Editing a minibinder against an Oscillatoriales epimerase/dehydratase

The target was an NAD-dependent epimerase/dehydratase family protein from Oscillatoriales, possibly a single domain of it. Its binding site took in a strand near the end of the chain, along with neighbouring helices and loops.

Target sequence: MKAFVTGANGFTGSNLVKAIQQQGYLVKGLVRKSSNLSRLANCDLELVYADLTNRQVLQEGMADVDTVDLLQK

Starting binder, 74 residues: PIKKLLEKKIKVLKKYKEDDDDGVPPFSDETKKAILDYAKKHGISHVIIREYVDNGINVILYHNGKEVFRRLVQ

Structure prediction before any mutation:
Amino acid sequence: MKAFVTGANGFTGSNLVKAIQQQGYLVKGLVRKSSNLSRLANCDLELVYADLTNRQVLQEGMADVDTVDLLQK
Amino acid sequence: PIKKLLEKKIKVLKKYKEDDDDGVPPFSDETKKAILDYAKKHGISHVIIREYVDNGINVILYHNGKEVFRRLVQ
Repeated sequence: MKAFVTGANGFTGSNLVKAIQQQGYLVKGLVRKSSNLSRLANCDLELVYADLTNRQVLQEGMADVDTVDLLQK
Repeated sequence: PIKKLLEKKIKVLKKYKEDDDDGVPPFSDETKKAILDYAKKHGISHVIIREYVDNGINVILYHNGKEVFRRLVQ
């Protein structure tokens, strides 16, 4: 099982990544190129870098996963 | 497995409500509709959206493009 998570570098997002990994999922996380990744330092996840959260970026991130978790502010 | 994952996510959101530093730009409702349609067409059966609102966070689960669960976490 693999999950695509946006907002993965944030305070809540990084803790969601950890919780998802504890359920046995592989995680692909969407972060900005300038993101501070310190909260993900002990997380073994695939990172996708994008500065825009548009249709193309989201669809490309979703291409190889079983579940998706999107942050909408 | 999705039910357990959803319960874990809700527990995390109750504990970590403040999330001001993720830096992720918002996406439009039009983009949301497009990605839900994409997920349905490409066999991604479950999409969860964490929607920030004035009084909390809506956790919304879509199954095959249809909303099947919603919980406001405050």

In the starting model, the binder's first strand paired with target V68 to Q72. Its first helix lay against target F11 to Y25, its second against target R55 to M62, and the loop between them reached target N9 and R32. Every structure and outcome here was computed, and nothing was measured. Each design was made from, and compared with, the parent, meaning the best design so far.

With K9Q/R50S adopted, the target was predicted to be held about equally tightly. Both the helix lysine and the strand arginine gave up salt bridges to target D69, although the new glutamine hydrogen-bonded to it. Serine no longer reached target L16 but kept the backbone bonds to target L70 and Q72, suggesting that strand pairing mattered more than these charges. The parent stayed.

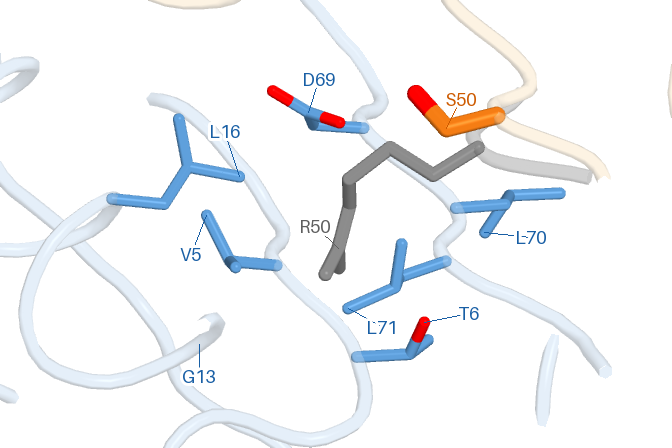
R50S near target L16, D69, L70 and L71, with the old side chain gray, the new one orange and target residues blue. Here and below, any dashes link polar atoms that lie close in one sampled model; the description keeps to bonds found in a majority of the models.

D22Q/S28N modified the binder's loop, and predicted affinity held steady. Glutamine still offered a hydrogen bond to target N9, and binder position 28 had no lasting contact in either form. The loop let go of target T53, while binder S45 gained a backbone bond to target D66. Neither edit was kept.

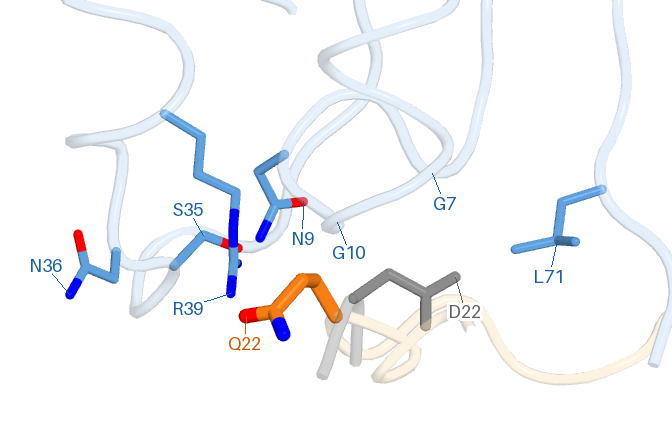
D22Q near target N9, G10, S35 and R39.

The complex bearing D21E/E51V was predicted to be about as tight as the parent's. The longer acid in the loop lost the salt bridge to target R39, while valine on the strand settled against target Q72, which glutamate had only grazed. Either both changes were minor or they cancelled out. The parent stayed.

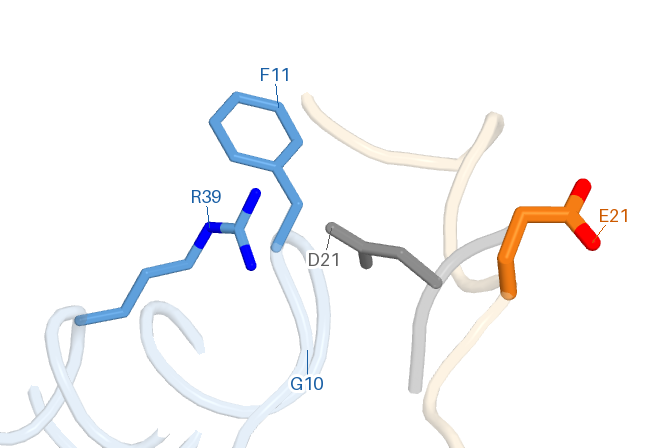
D21E near target G10, F11 and R39.

With T31S/E51M in place, the expected hold on the target was about the same. Removing a methyl group in the second helix cost the contact with target R55, and methionine rested on target Q72 much as valine had. Again, extra packing there brought no evident net benefit, and the edits were dropped.

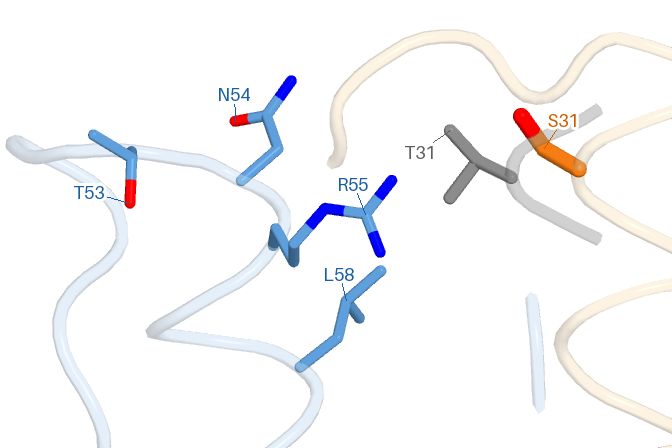
T31S near target T53, R55 and L58.

V47I/Y52N altered the binder's strand, and predicted affinity fell. Isoleucine met target V68 just as valine had. Asparagine, however, lost tyrosine's packing against target L71 and K73 and its backbone bond to target Q72. A loosened strand end seemed the likelier cause, though the first helix also shed contacts. The parent stayed.

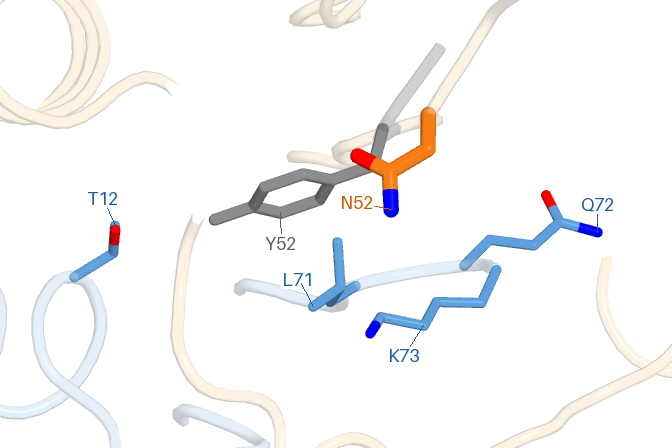
Y52N near target L71, Q72 and K73.

The complex bearing G23D/R50N was predicted to be tighter than the parent's. Where the loop glycine had hardly reached the target, aspartate formed a salt bridge with target R32 and hydrogen bonds to target N9 and S35. On the strand, asparagine replaced arginine's salt bridge to target D69 with a hydrogen bond, bonded to the backbone of target L70, and preserved the pairing. Both short polar side chains appeared to suit their neighbours, so neither could take sole credit. This design became the parent.

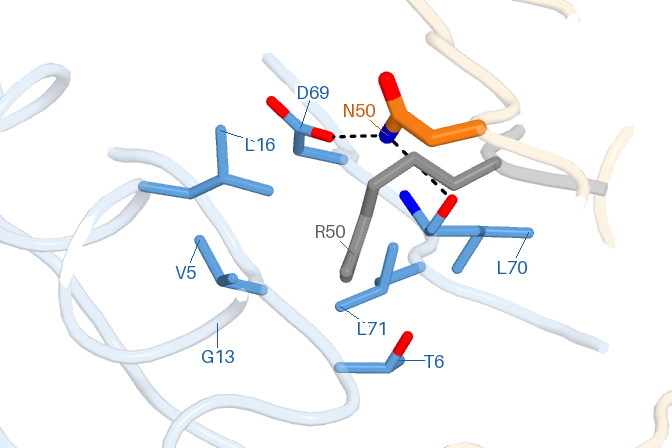
R50N near target L16, D69, L70 and L71.

With Y16T/Y52D adopted, the target was predicted to be held more weakly. Threonine in the first helix still touched target F11 and hydrogen-bonded to target T12, but lost target N15. Aspartate kept only the contact with target K73, giving up tyrosine's hold on target T12, L71 and the Q72 backbone. A short polar residue had again accompanied an unpaired strand end, although losing either ring could have hurt. The parent stayed.

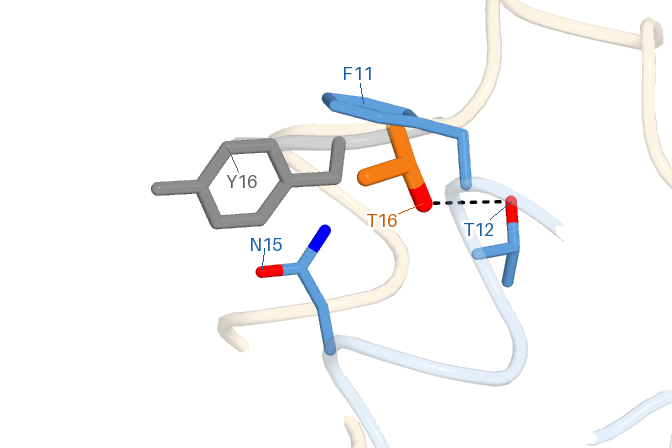
Y16T near target F11, T12 and N15.

D22S/Y38E changed the loop and second helix, and computed affinity fell. Serine picked up a contact with target G7. Glutamate stayed against target Q59 and M62, reached L58 and formed a salt bridge with R55, but lost tyrosine's hydrogen bond to the target Q59 backbone. A charge may have suited that largely nonpolar patch less than a ring did. Both edits were dropped.

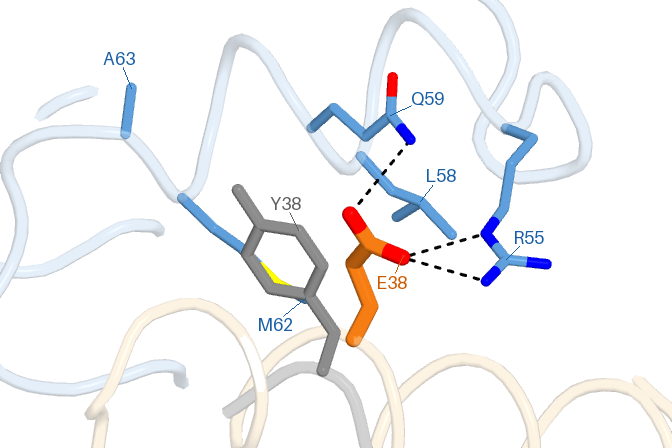
Y38E near target R55, L58, Q59 and M62.

The complex bearing V12F/D19Y was predicted to be far looser than the parent's. Valine in the first helix had nestled against target N15 and L16, whereas phenylalanine met target T12 and N15. Binder L5, K9 and Y16 each lost a contact too. Binder loop position 19 had no stable partner before or after, so the likelier explanation was that the bulky phenylalanine unseated the helix. The parent stayed.

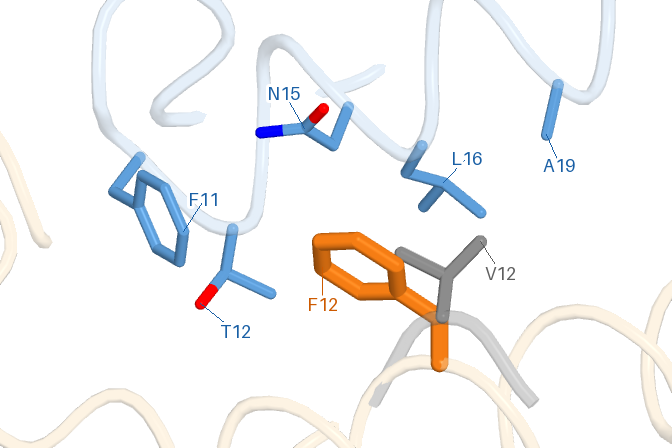
V12F near target T12, N15, L16 and A19.

With K4E/S45A in place, the target was expected to be held more tightly. Binder position 4 only brushed target Q23 with either charge, and alanine made the same backbone bond to target D66 as serine. Binder T31 lost a hydrogen bond to target R55. The contacts did not explain the gain. Both edits went into the new parent.

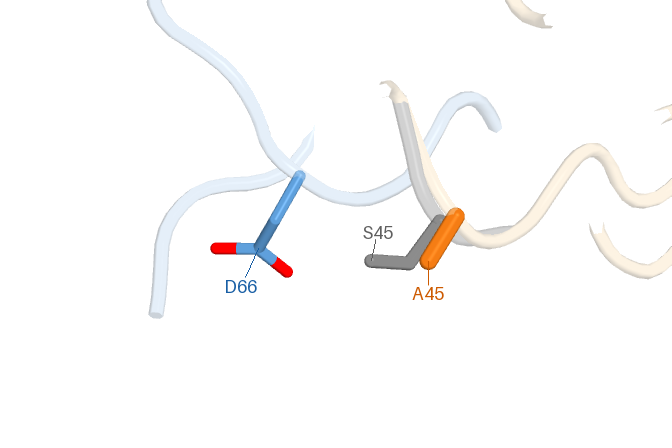
S45A near target D66.

E18F/Y52L modified the loop and strand, and predicted affinity fell. Phenylalanine lay against target T12 and L71, and the backbone of binder K17 and F18 now bonded to target T12 in place of binder Y16. Leucine kept the pairing with target Q72 and the contact with K73, but lost target T12 and L71. The new ring may have competed for the surface tyrosine had covered. The parent stayed.

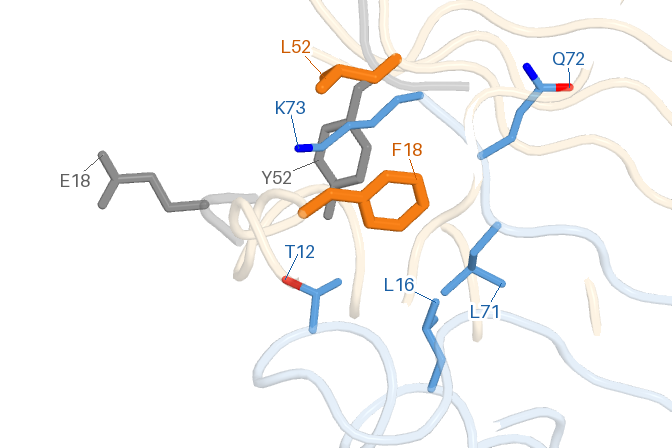
Y52L and E18F near target T12, L71, Q72 and K73.

The complex bearing I44A/N50V was modelled as far looser than the parent's. Isoleucine, just ahead of the binder's strand, had touched target M62, V65, D66 and T67, and alanine held none of them. Valine kept the strand pairing but could not hydrogen-bond to target D69. Since serine had been tolerated at binder position 50, the vacated patch around target M62 seemed the larger loss, though the edits were not separated. Neither was kept.

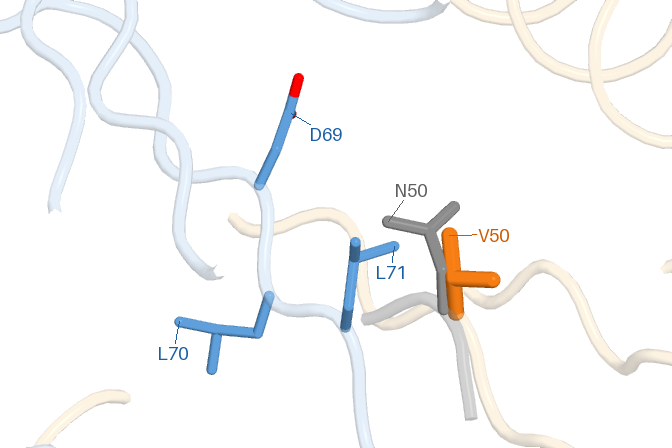
N50V near target D69, L70 and L71.

With L5H/K9R adopted, the target was predicted to be held about as tightly as before. In the first helix, histidine left target I20 but added hydrogen bonds to target Q23 and Y25. Arginine covered target I20 instead, bonded to Q23 and kept the salt bridge to D69. Binder K8 lost target Q22, so the exchanges may have balanced. The parent stayed.

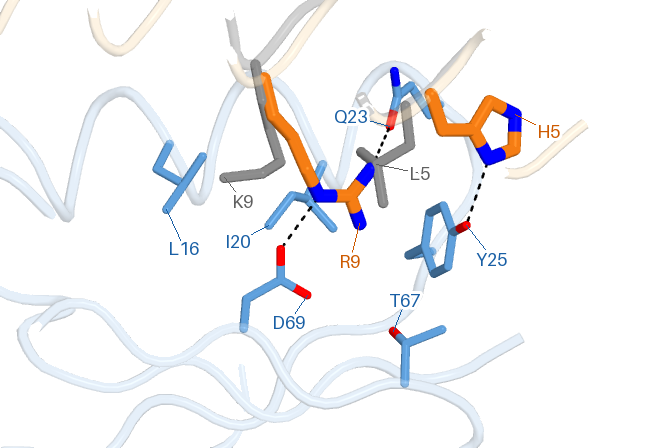
K9R and L5H near target I20, Q23, Y25 and D69.

K9I/P26Y altered the first helix and loop, and predicted affinity rose. Isoleucine gave up the salt bridge to target D69 and remained against target L16, a natural partner for a nonpolar side chain. Tyrosine leaned on target K73, which proline had only skimmed. Binder I35 and I49 also gained contacts with target L58 and L70, respectively. Better packing from either edit was plausible, and this design became the parent.

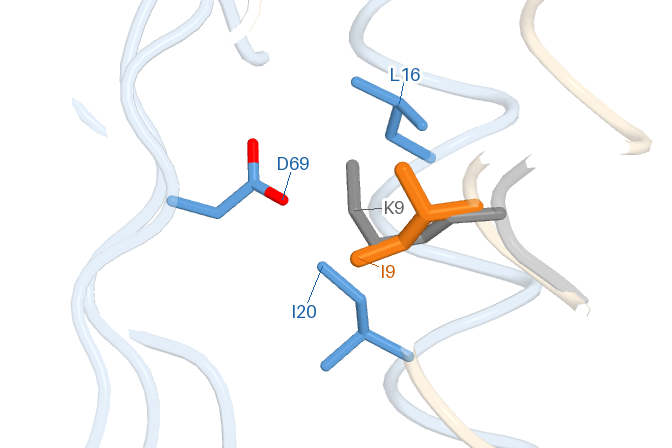
K9I near target L16, I20 and D69.

The complex bearing I44F/A45S was predicted to be far looser than the parent's. Phenylalanine merely grazed target D66, losing isoleucine's packing around target M62 and V65, and binder position 45 lost its backbone bond to target D66. Serine had made that bond in earlier designs, which pointed to a poorly fitting ring as the main problem. The parent stayed.

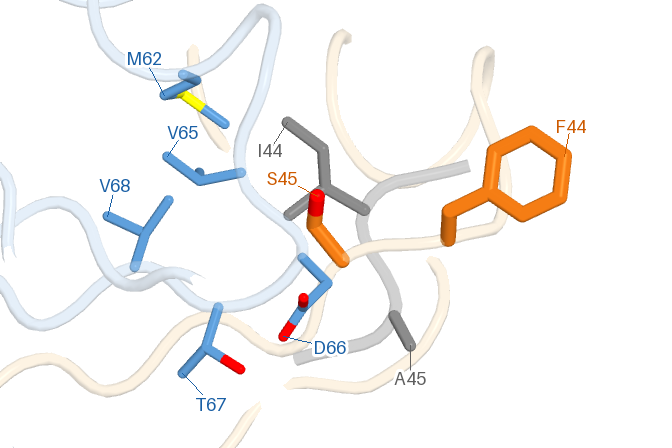
I44F and A45S near target M62, V65, D66 and T67.

With E4M/Y52L in place, the expected hold on the target was about the same. Methionine, like glutamate, scarcely reached target Q23. Leucine lost target T12 and K73 but retained target L71 and the backbone bond to Q72. Tyrosine thus appeared replaceable when both of those contacts survived, as they had not alongside E18F. The edits were not carried forward.

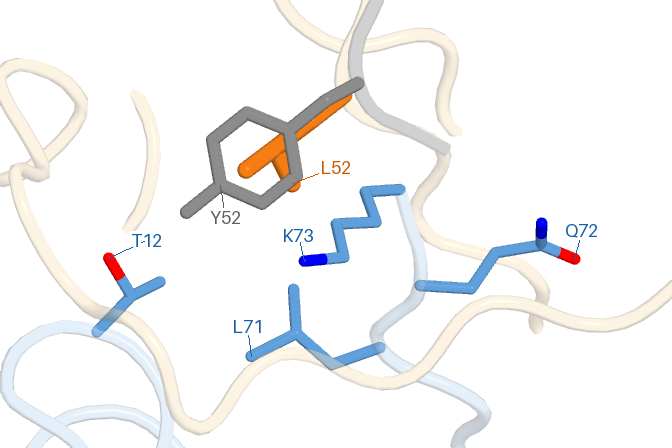
Y52L near target T12, L71, Q72 and K73.

V24I/T31I enlarged two binder side chains, and computed affinity held steady. In the loop, isoleucine covered target L71, Q72 and K73 as valine had. In the second helix, it made only glancing contact with target T53 and L58. The added bulk seemed to find little new surface, and the parent stayed.

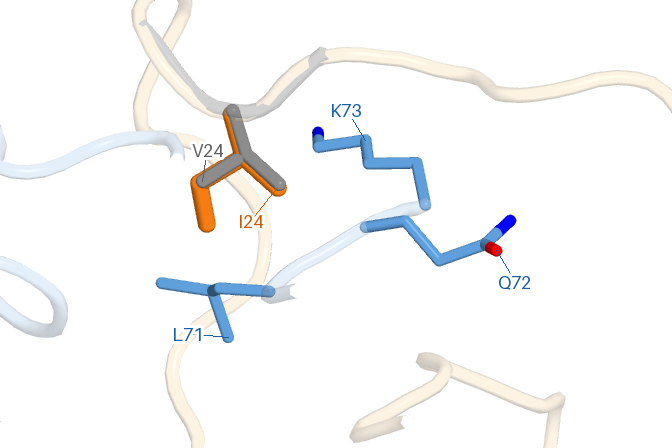
V24I near target L71, Q72 and K73.

The complex bearing D23Y/E51L was predicted to be looser than the parent's. Tyrosine abandoned aspartate's contacts with target N9 and G10, turning to target R32 and T53. Leucine kept target Q72 and added K73. Because other nonpolar residues had been tolerated at binder position 51, the rearranged loop was the likelier cause. Neither edit was kept.

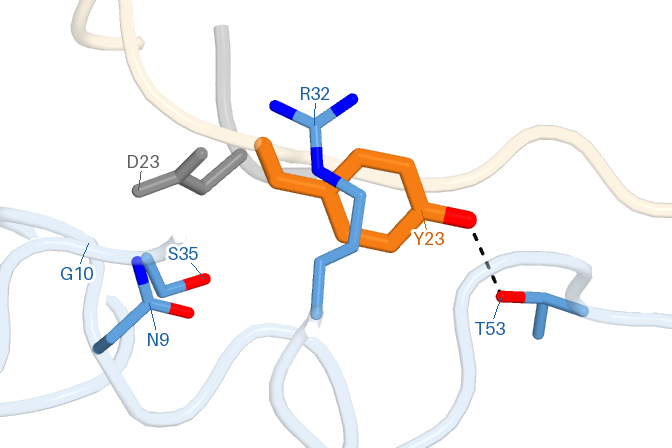
D23Y near target N9, G10, R32 and T53.

The best design overall carried K4E/K9I/G23D/P26Y/S45A/R50N. It was predicted to bind far better than the starting binder, and its interface was modelled with confidence.

Final sequence: PIKELLEKIIKVLKKYKEDDDDDVPYFSDETKKAILDYAKKHGIAHVIINEYVDNGINVILYHNGKEVFRRLVQ

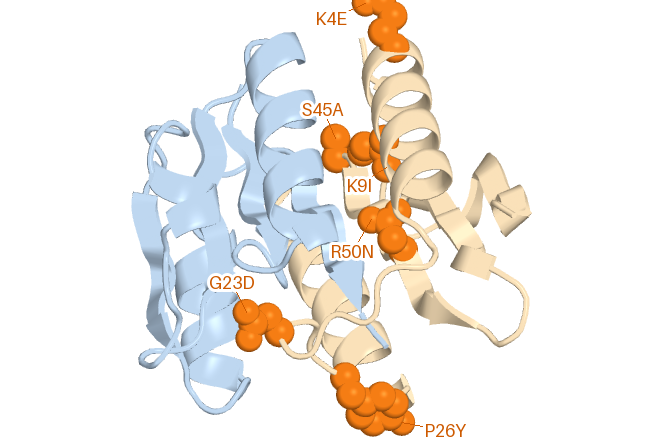
The whole final complex, with the target pale blue, the binder pale orange and side chains that differ from the start as orange spheres.

The predictions favored a binder whose backbone paired with target D66, V68, L70 and Q72, secured by side chains at both ends. At one end, binder I44 fitted the patch around target M62 and V65, and designs with alanine or phenylalanine there fared far worse. At the other, binder position 52 suited tyrosine, or leucine when it still covered target L71, while short polar residues went with lost pairing. Between them, asparagine at binder position 50 hydrogen-bonded to target D69, and salt bridges to that residue appeared dispensable.

Around the strand, the predictions favored compact nonpolar residues at binder positions 9 and 12 facing target L16, tyrosines at binder positions 16 and 38 against the target's helices, and a loop with binder D23 at target N9 and binder Y26 at target K73. They argued against a bulky ring at binder position 12, 18 or 23 and an acid at 38, and showed no clear reward for more nonpolar bulk at 24, 31 or 51. Because the edits came in pairs, these preferences for single positions remained inferences.